The target is a DUF982 domain-containing protein from Shinella: MKRGQWSEPVTFETQRHGQYRTIASAEEAAGVLIGQWPREDGKALRKACKACLDALEGLGDAETARRAFLRAADEAKVYTCDRDEMPTVRPGED

The starting binder is a nanobody of 124 residues: QVQLVESGGGLVQAGGSLTLSCVASGRNVNRYIIGWFRQAPGKEREFVAAIYLLVGKTNYADSVKGRFTISRDDAKNTVYLQMNSLKPEETAVYYCAAARRFYLHFRASNFQYWGQGTQVTVSS

The two are predicted to dock like this:
Amino acid sequence: MKRGQWSEPVTFETQRHGQYRTIASAEEAAGVLIGQWPREDGKALRKACKACLDALEGLGDAETARRAFLRAADEAKVYTCDRDEMPTVRPGED
Amino acid sequence: QVQLVESGGGLVQAGGSLTLSCVASGRNVNRYIIGWFRQAPGKEREFVAAIYLLVGKTNYADSVKGRFTISRDDAKNTVYLQMNSLKPEETAVYYCAAARRFYLHFRASNFQYWGQGTQVTVSS
């Protein structure tokens, strides 16, 4: 059983331009926020990290962690999108 | 990268208390998990306690919960391990370690940066 599973996934652009990742749990979100985040600090970042860790310990709601992740992404100017709307890669545009 | 320097080890009688310090320096130290590990002769390094510096969330090994407290000061550059009610089997070299990655379980192999270690000896 995945810890802190979300009903809807989140797709976001990683620090490599044009590269996207989809996550669906507080566990995955904690990994991104702690290890792969472009901001070093921030109010939304702190709240998201706490919400994710709380969800993993049964002290908080998984969907609260999802919303906090989205606010942290907004704060960090990390692009989020619907998976069905991911940019199309044209031939020769690597 | 992070540099870690431990201090505060020494000899203490069983049932006694000791506080270890870990000075962490480097760029963006707040984004690290700081952990304490210990290693008795002939054994592997064992997780003791950790703190997520950005948010202050703590984790403890079951064997020390309620007796040990991990904390940090306001400057965010020093992490403490307060050890109370010490037992002779807790005699070991205690290491401070740092990681920039999230884990559900804290293992020594998951930490990239290590201090030199400080000896704690608990006599009967």

The site is largely helical. Target residues A30, I34, L45, C49, C52, L53 and L56 provide a nonpolar surface, accompanied by the charged side chains of R46, K50, D54 and E57. Loops contribute R3 and the stretch from R39 to D41.

In the starting nanobody, R31 of CDR1 and R100 of CDR3 hydrogen-bond to the target backbone and pair with target E40. CDR2 lays Y52, L54, V55 and K57 along the helical surface, and F102 of CDR3 rests among target A30, G31, I34, L53 and L56. Numbering runs sequentially along each chain and follows no antibody scheme. All structures and changes in binding described here are computational predictions, not measurements.

## Trial 1: Position 57

K57->R makes predicted binding stronger and is carried forward. In CDR2, the lysine lies against target L53 and forms a salt bridge with target E57. Arginine keeps both interactions, and its broad guanidinium group also reaches target D54, although it comes near the positive charge of target K50. Binder F102 loses contact with target L53. The added salt bridge is the most visible gain, but that does not establish it as the cause.

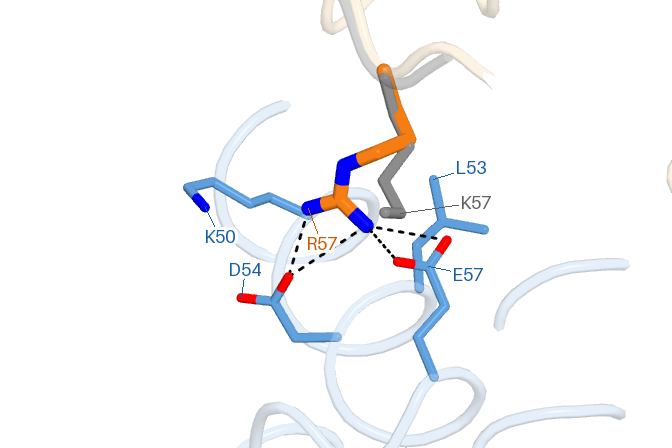
K57->R beside target K50, L53, D54 and E57, with the old side chain in gray, the new one in orange and target residues in blue. Only one of the repeated predictions is pictured each time, with dashes for its possible hydrogen bonds; the text goes by what most predictions agree on, which may be fewer bonds.

## Trial 2: Position 30

With N30->K, predicted binding is about the same, and the edit is not kept. The CDR1 asparagine hydrogen-bonds to the backbone of target E40. Lysine trades that bond for a salt bridge with target D41 while approaching the like charge of target R46, so gains and costs may cancel.

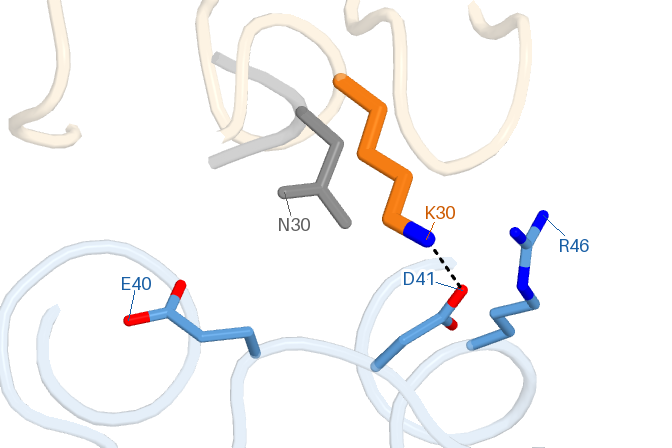
N30->K with target E40, D41 and R46.

## Trial 3: Position 105

H105->E strengthens predicted binding and joins R57 in the best design so far. Neither side chain at this CDR3 position makes lasting contact with the target. Its neighbor L104 now lies against target L56 as well as E27, which suggests an indirect effect on the loop, but no direct contact explains the gain.

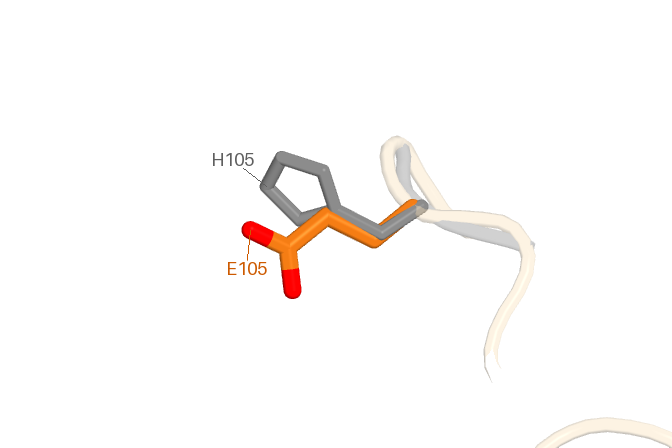
H105->E, with no target residue near enough to be drawn.

## Trial 4: Positions 28, 31 and 57

Predicted binding is much weaker with N28->H + R31->H + R57->K, and the set is dropped. In CDR1, H28 adds a hydrogen bond to target E40. H31 bonds to the target backbone at I34 and E40, but lacks the arginine's bonds to L33 and R39 and its salt bridge with E40. Binder R100 also loses its pairing with target E40, and K57 gives up target D54. Poorer charge pairing may contribute, though the edits cannot be judged separately.

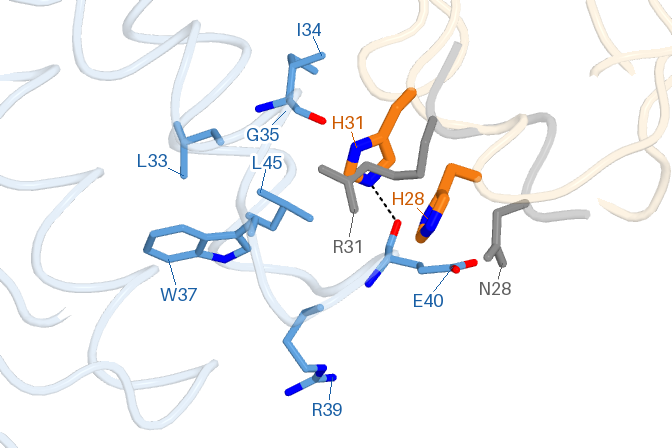
N28->H + R31->H among target residues including L33, I34, R39 and E40.

## Trial 5: Position 55

V55->L gives much weaker predicted binding, so valine stays. This CDR2 valine touches target R46, while leucine extends to C49 and K50 as well. Elsewhere, binder Y52 leaves target I34, F102 exchanges target G31 for L53, and L104 leaves target E27. The longer side chain may win its local contacts by shifting the rest of the interface.

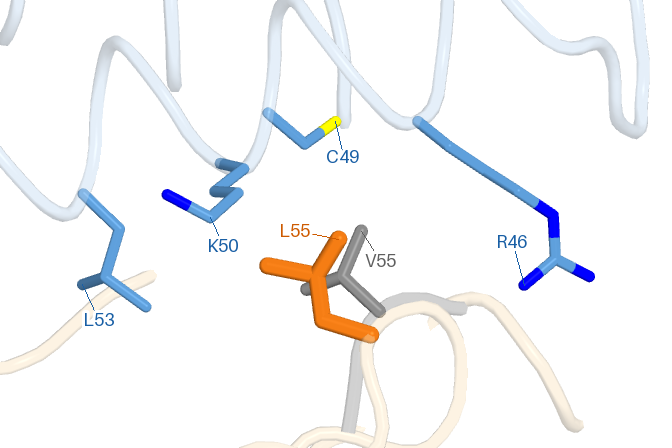
V55->L against target R46, C49, K50 and L53.

## Trial 6: Positions 52, 55 and 102

Y52->R + V55->I + F102->L yields stronger predicted binding, and all three edits enter the best design so far. In CDR2, R52 keeps the tyrosine's contact with target L53 but not I34, and I55 touches target K50 in addition to R46. In CDR3, L102 retains target A30 and I34 and exchanges G31 and L56 for C49, C52 and L53.

Binder L54 gains target C49 and binder Y103 gains target L53, while R31 trades its salt bridge with target E40 for a bond to that residue's backbone. A closer nonpolar fit plausibly outweighs the lost charge pair, but this trial credits no single edit.

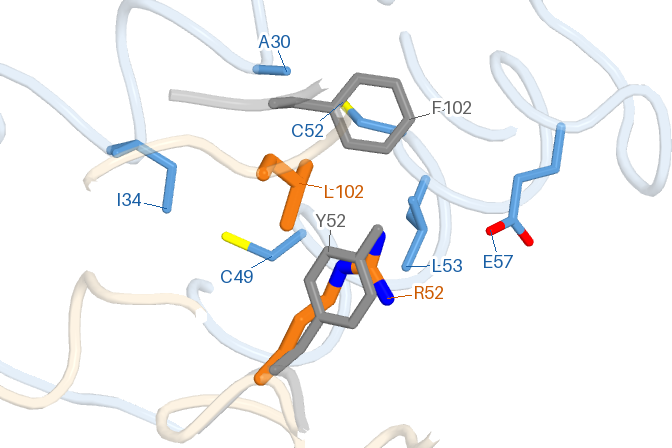
Y52->R + F102->L with target A30, I34, C49, C52, L53 and E57, the old binder laid onto the new pose.

## Trial 7: Position 102

After L102->Y, predicted binding is much weaker, and leucine is retained. Tyrosine touches target A30 and L56 but loses I34, C49, C52 and L53, and binder Y103 pulls away from target L53 and E57. A broad ring with a polar tip seems to fit poorly where the compact leucine sits.

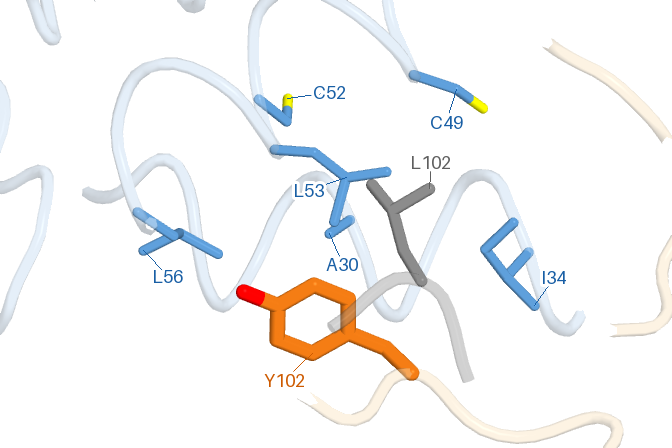
L102->Y among target A30, I34, C49, C52, L53 and L56.

## Trial 8: Position 101

R101->K leaves predicted binding essentially unchanged and is not adopted. Either side chain at this CDR3 position only grazes target I34, so an exchange that preserves the charge probably has little to disturb.

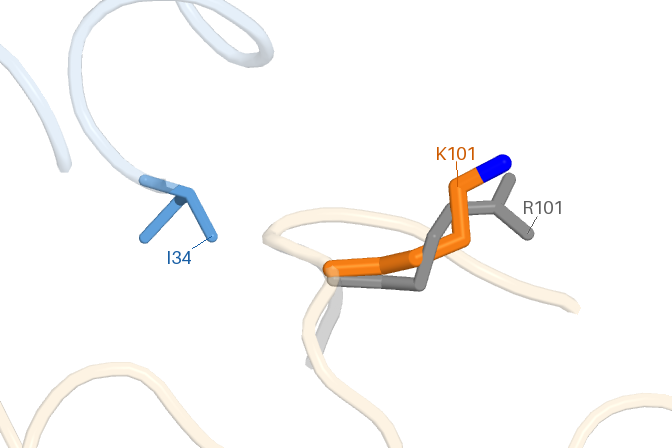
R101->K near target I34.

## Trial 9: Position 100

Predicted binding becomes much weaker with R100->Y, and arginine stays. From CDR3, the arginine hydrogen-bonds to the backbone of target I34 and G35. Tyrosine keeps only the bond to I34, and binder L102 loses target C52. A guanidinium group can donate to neighboring backbone carbonyls at once, an arrangement that a hydroxyl is unlikely to reproduce.

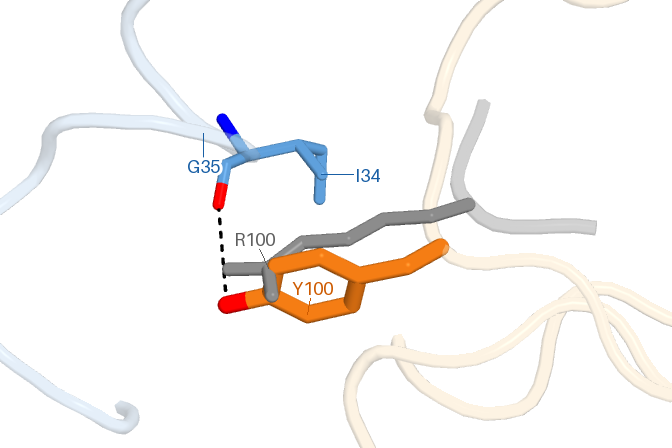
R100->Y beside target I34 and G35.

## Trial 10: Position 102

L102->R makes predicted binding much weaker and is discarded. The variant cannot be placed reliably on the target, so its contacts are unknown. Leucine's surroundings, including target I34, C49 and L53, are nonpolar, and burying a long, charged side chain there would probably be costly.

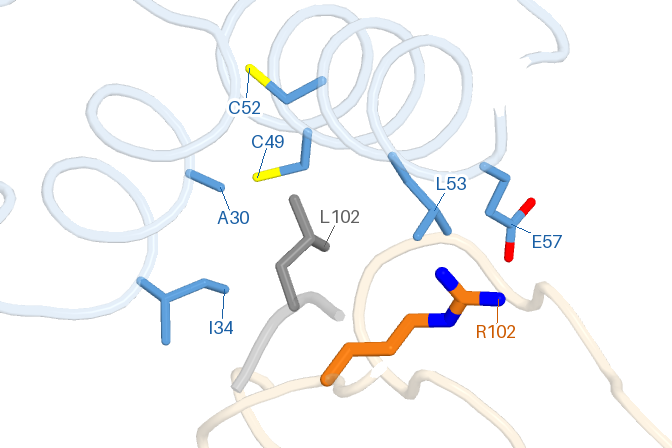
L102->R laid onto the earlier design's pose, with target A30, I34, C49, C52, L53 and E57.

## Trial 11: Position 102

With L102->I, predicted binding is weaker, and the best design so far stands. Isoleucine still meets target A30, I34 and C49 but misses C52 and L53. The two side chains match in size and are both hydrophobic, which points to shape: leucine branches farther from the backbone and appears to fill this space better.

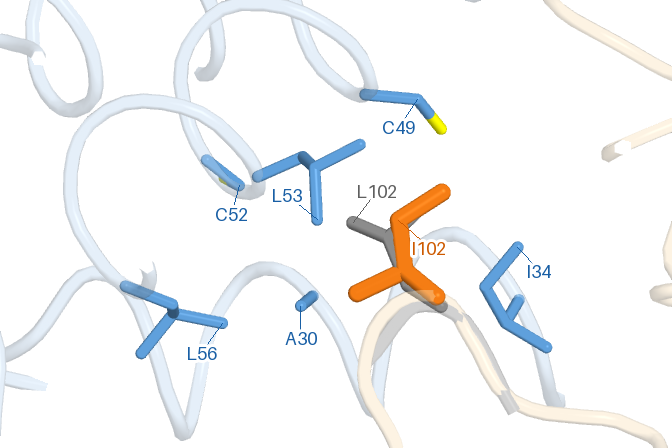
L102->I with target A30, I34, C49, C52, L53 and L56.

## Trial 12: Positions 52, 100 and 102

R52->H + R100->L + L102->H results in much weaker predicted binding and is set aside. No dependable bound arrangement emerges. The edits replace a CDR2 residue resting on target L53, remove the side chain that bonds to the target backbone at I34 and G35, and put a polar ring in place of L102. Any of these could contribute.

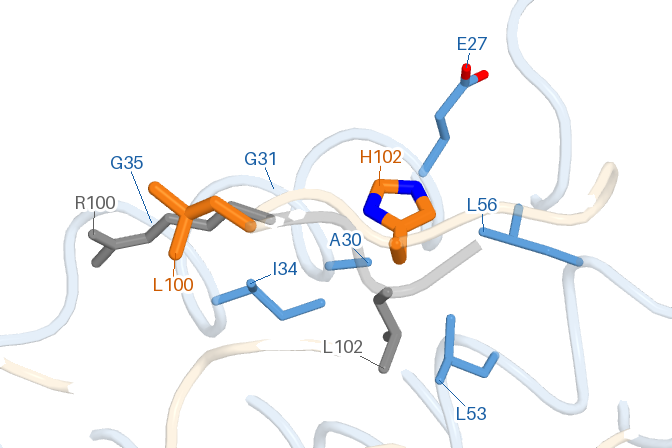
R100->L + L102->H with target residues including A30, I34, G35 and L53.

## Trial 13: Positions 31, 100 and 101

For R31->M + R100->H + R101->F, predicted binding is much weaker, and none of the edits is kept. M31 touches target I34 and E40 but cannot make the arginine's hydrogen bonds to the backbone of R39 and E40. H100 has no stable contact, leaving target I34 and G35 without the bonds from this position. F101 gains packing against target I34 and C49, which apparently does not make up for the lost polar interactions.

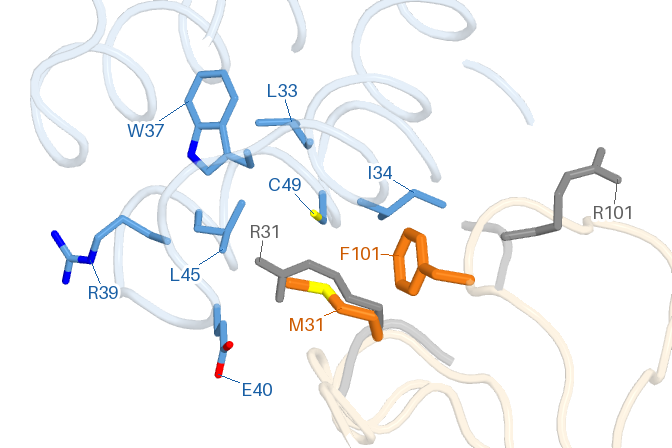
R31->M + R101->F with target residues including I34, R39, E40 and C49.

## Trial 14: Positions 31, 100 and 102

R31->S + R100->M + L102->F leaves predicted binding much weaker and is not carried forward. S31 and M100 merely brush target I34, and the bonds both arginines make to the target backbone disappear. F102 touches all of leucine's partners plus target L56. Wider nonpolar contact thus fails to rescue the combination, though each edit's share of the loss is unknown.

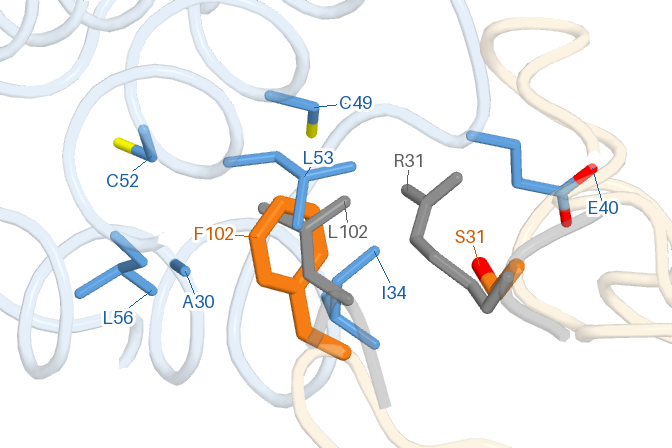
R31->S + L102->F with target residues including A30, I34, E40, L53 and L56.

## Trial 15: Position 57

Predicted binding holds about level with R57->N, and the best design so far keeps arginine. Asparagine stays against target L53 but gives up the salt bridges with target D54 and E57, while binder I55 gains target C49. Those bridges seem to add little net benefit in this design, which also cautions against crediting charge pairing for the gain in trial 1.

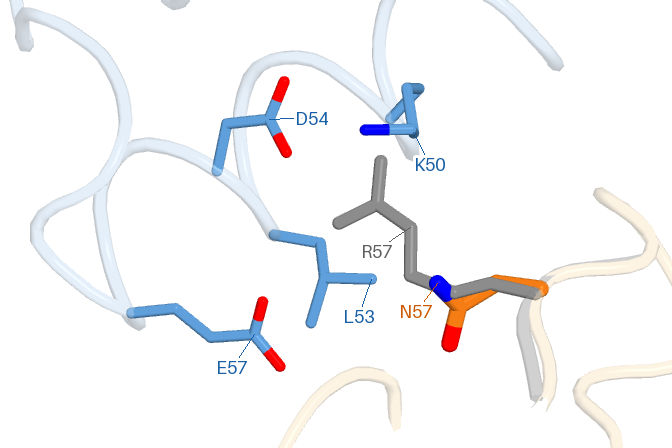
R57->N beside target K50, L53, D54 and E57.

## Trial 16: Positions 52, 102 and 103

R52->W + L102->M + Y103->V produces much weaker predicted binding and is dropped. W52 adds target I34 to the contact with L53, but M102 keeps only target A30. In CDR3, Y103 hydrogen-bonds to target R3 and lies across L53, L56 and E57, whereas valine holds none of them. The loss of CDR3 packing is a likely cause, although no edit is isolated.

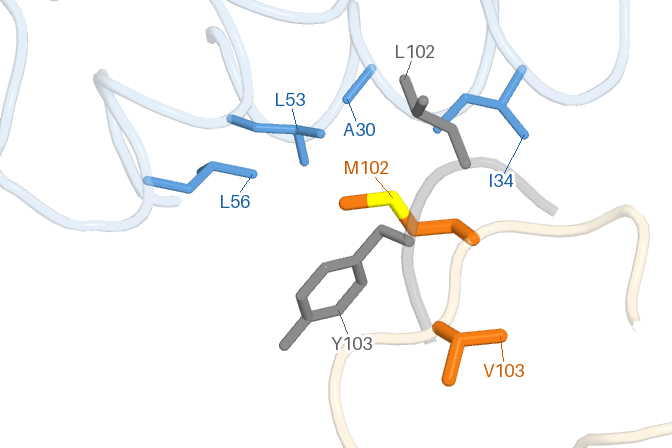
L102->M + Y103->V with target A30, I34, L53 and L56, the old binder laid onto the new pose.

## Trial 17: Positions 55, 101 and 103

With I55->V + R101->T + Y103->N, predicted binding is much weaker, and the edits are left behind. V55 keeps target K50 and exchanges R46 for C49, while T101, like the arginine, only skims target I34. N103 retains target L53 but loses R3, L56 and E57. The missing aromatic ring may matter most, and a new salt bridge from binder R52 to target E57 does not offset the combined change.

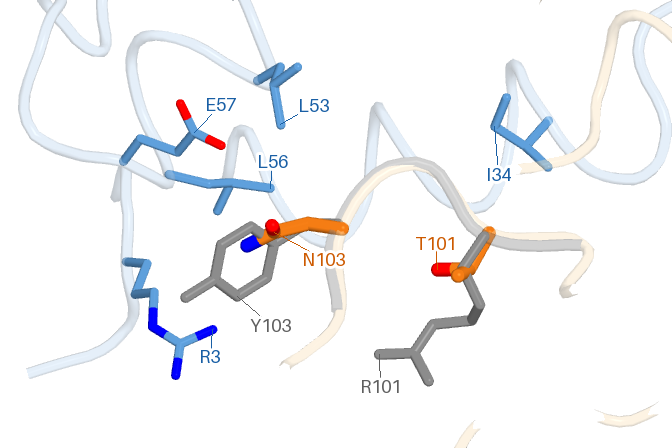
R101->T + Y103->N with target R3, I34, L53, L56 and E57.

## Trial 18: Position 102

L102->F makes predicted binding much weaker, so leucine remains. Phenylalanine meets target A30, I34, C49 and L53 but not C52, and binder Y103 loses target L53, perhaps because the ring crowds it. This edit alone restores the starting residue, showing that the predictions prefer leucine when R52 and I55 are present.

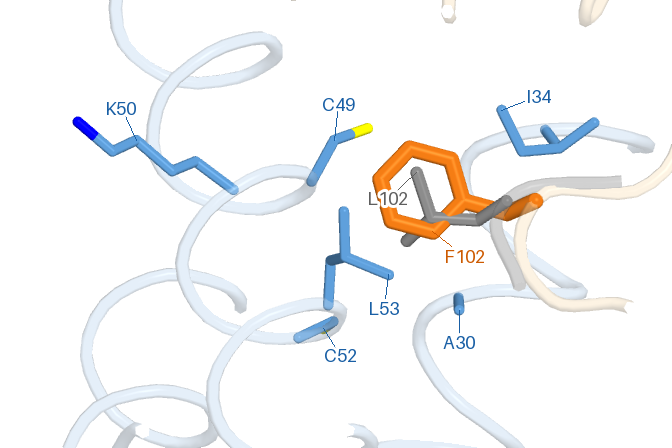
L102->F among target A30, I34, C49, K50, C52 and L53.

## The resulting design

The best design overall comes from trial 6 and carries Y52->R + V55->I + K57->R + F102->L + H105->E. Its predicted binding is much stronger than that of the starting nanobody, and its interface is modelled with confidence.

Its sequence is: QVQLVESGGGLVQAGGSLTLSCVASGRNVNRYIIGWFRQAPGKEREFVAAIRLLIGRTNYADSVKGRFTISRDDAKNTVYLQMNSLKPEETAVYYCAAARRLYLEFRASNFQYWGQGTQVTVSS

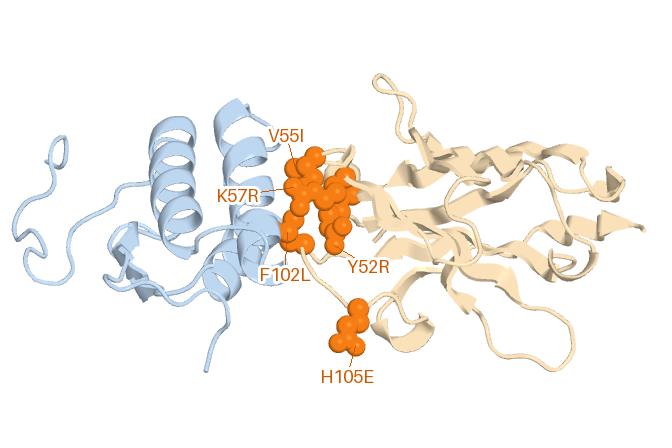
The whole final complex, with the target in pale blue, the binder in pale orange and side chains that differ from the start as orange spheres.

## What the target wants from a binder

The predictions favor leucine at binder position 102, seated among target A30, I34, C49, C52 and L53. Shape appears to matter along with hydrophobicity, since predicted binding is weaker with isoleucine and much weaker with phenylalanine, tyrosine or arginine. Beside it, they favor tyrosine at 103, spanning target R3, L53, L56 and E57, although that evidence comes from combined edits.

They also favor arginines that donate hydrogen bonds to the target backbone: binder R100 to target I34 and G35, and binder R31 to target R39 and E40. Only R100 is tested on its own. In CDR2, the favored design places L54 and I55 against the helix around target R46. Valine and isoleucine, both branched near the backbone, appear at 55 in improved designs, while leucine fares badly there.

Binder positions 30, 57 and 101 each tolerate a substitution, though arginine is preferred to lysine at 57. Glutamate is favored over histidine at 105 without a direct contact. The changes to avoid, by these predictions, are rings or charges at 102, small side chains at 103, and trading the backbone-binding arginines for extra nonpolar contact.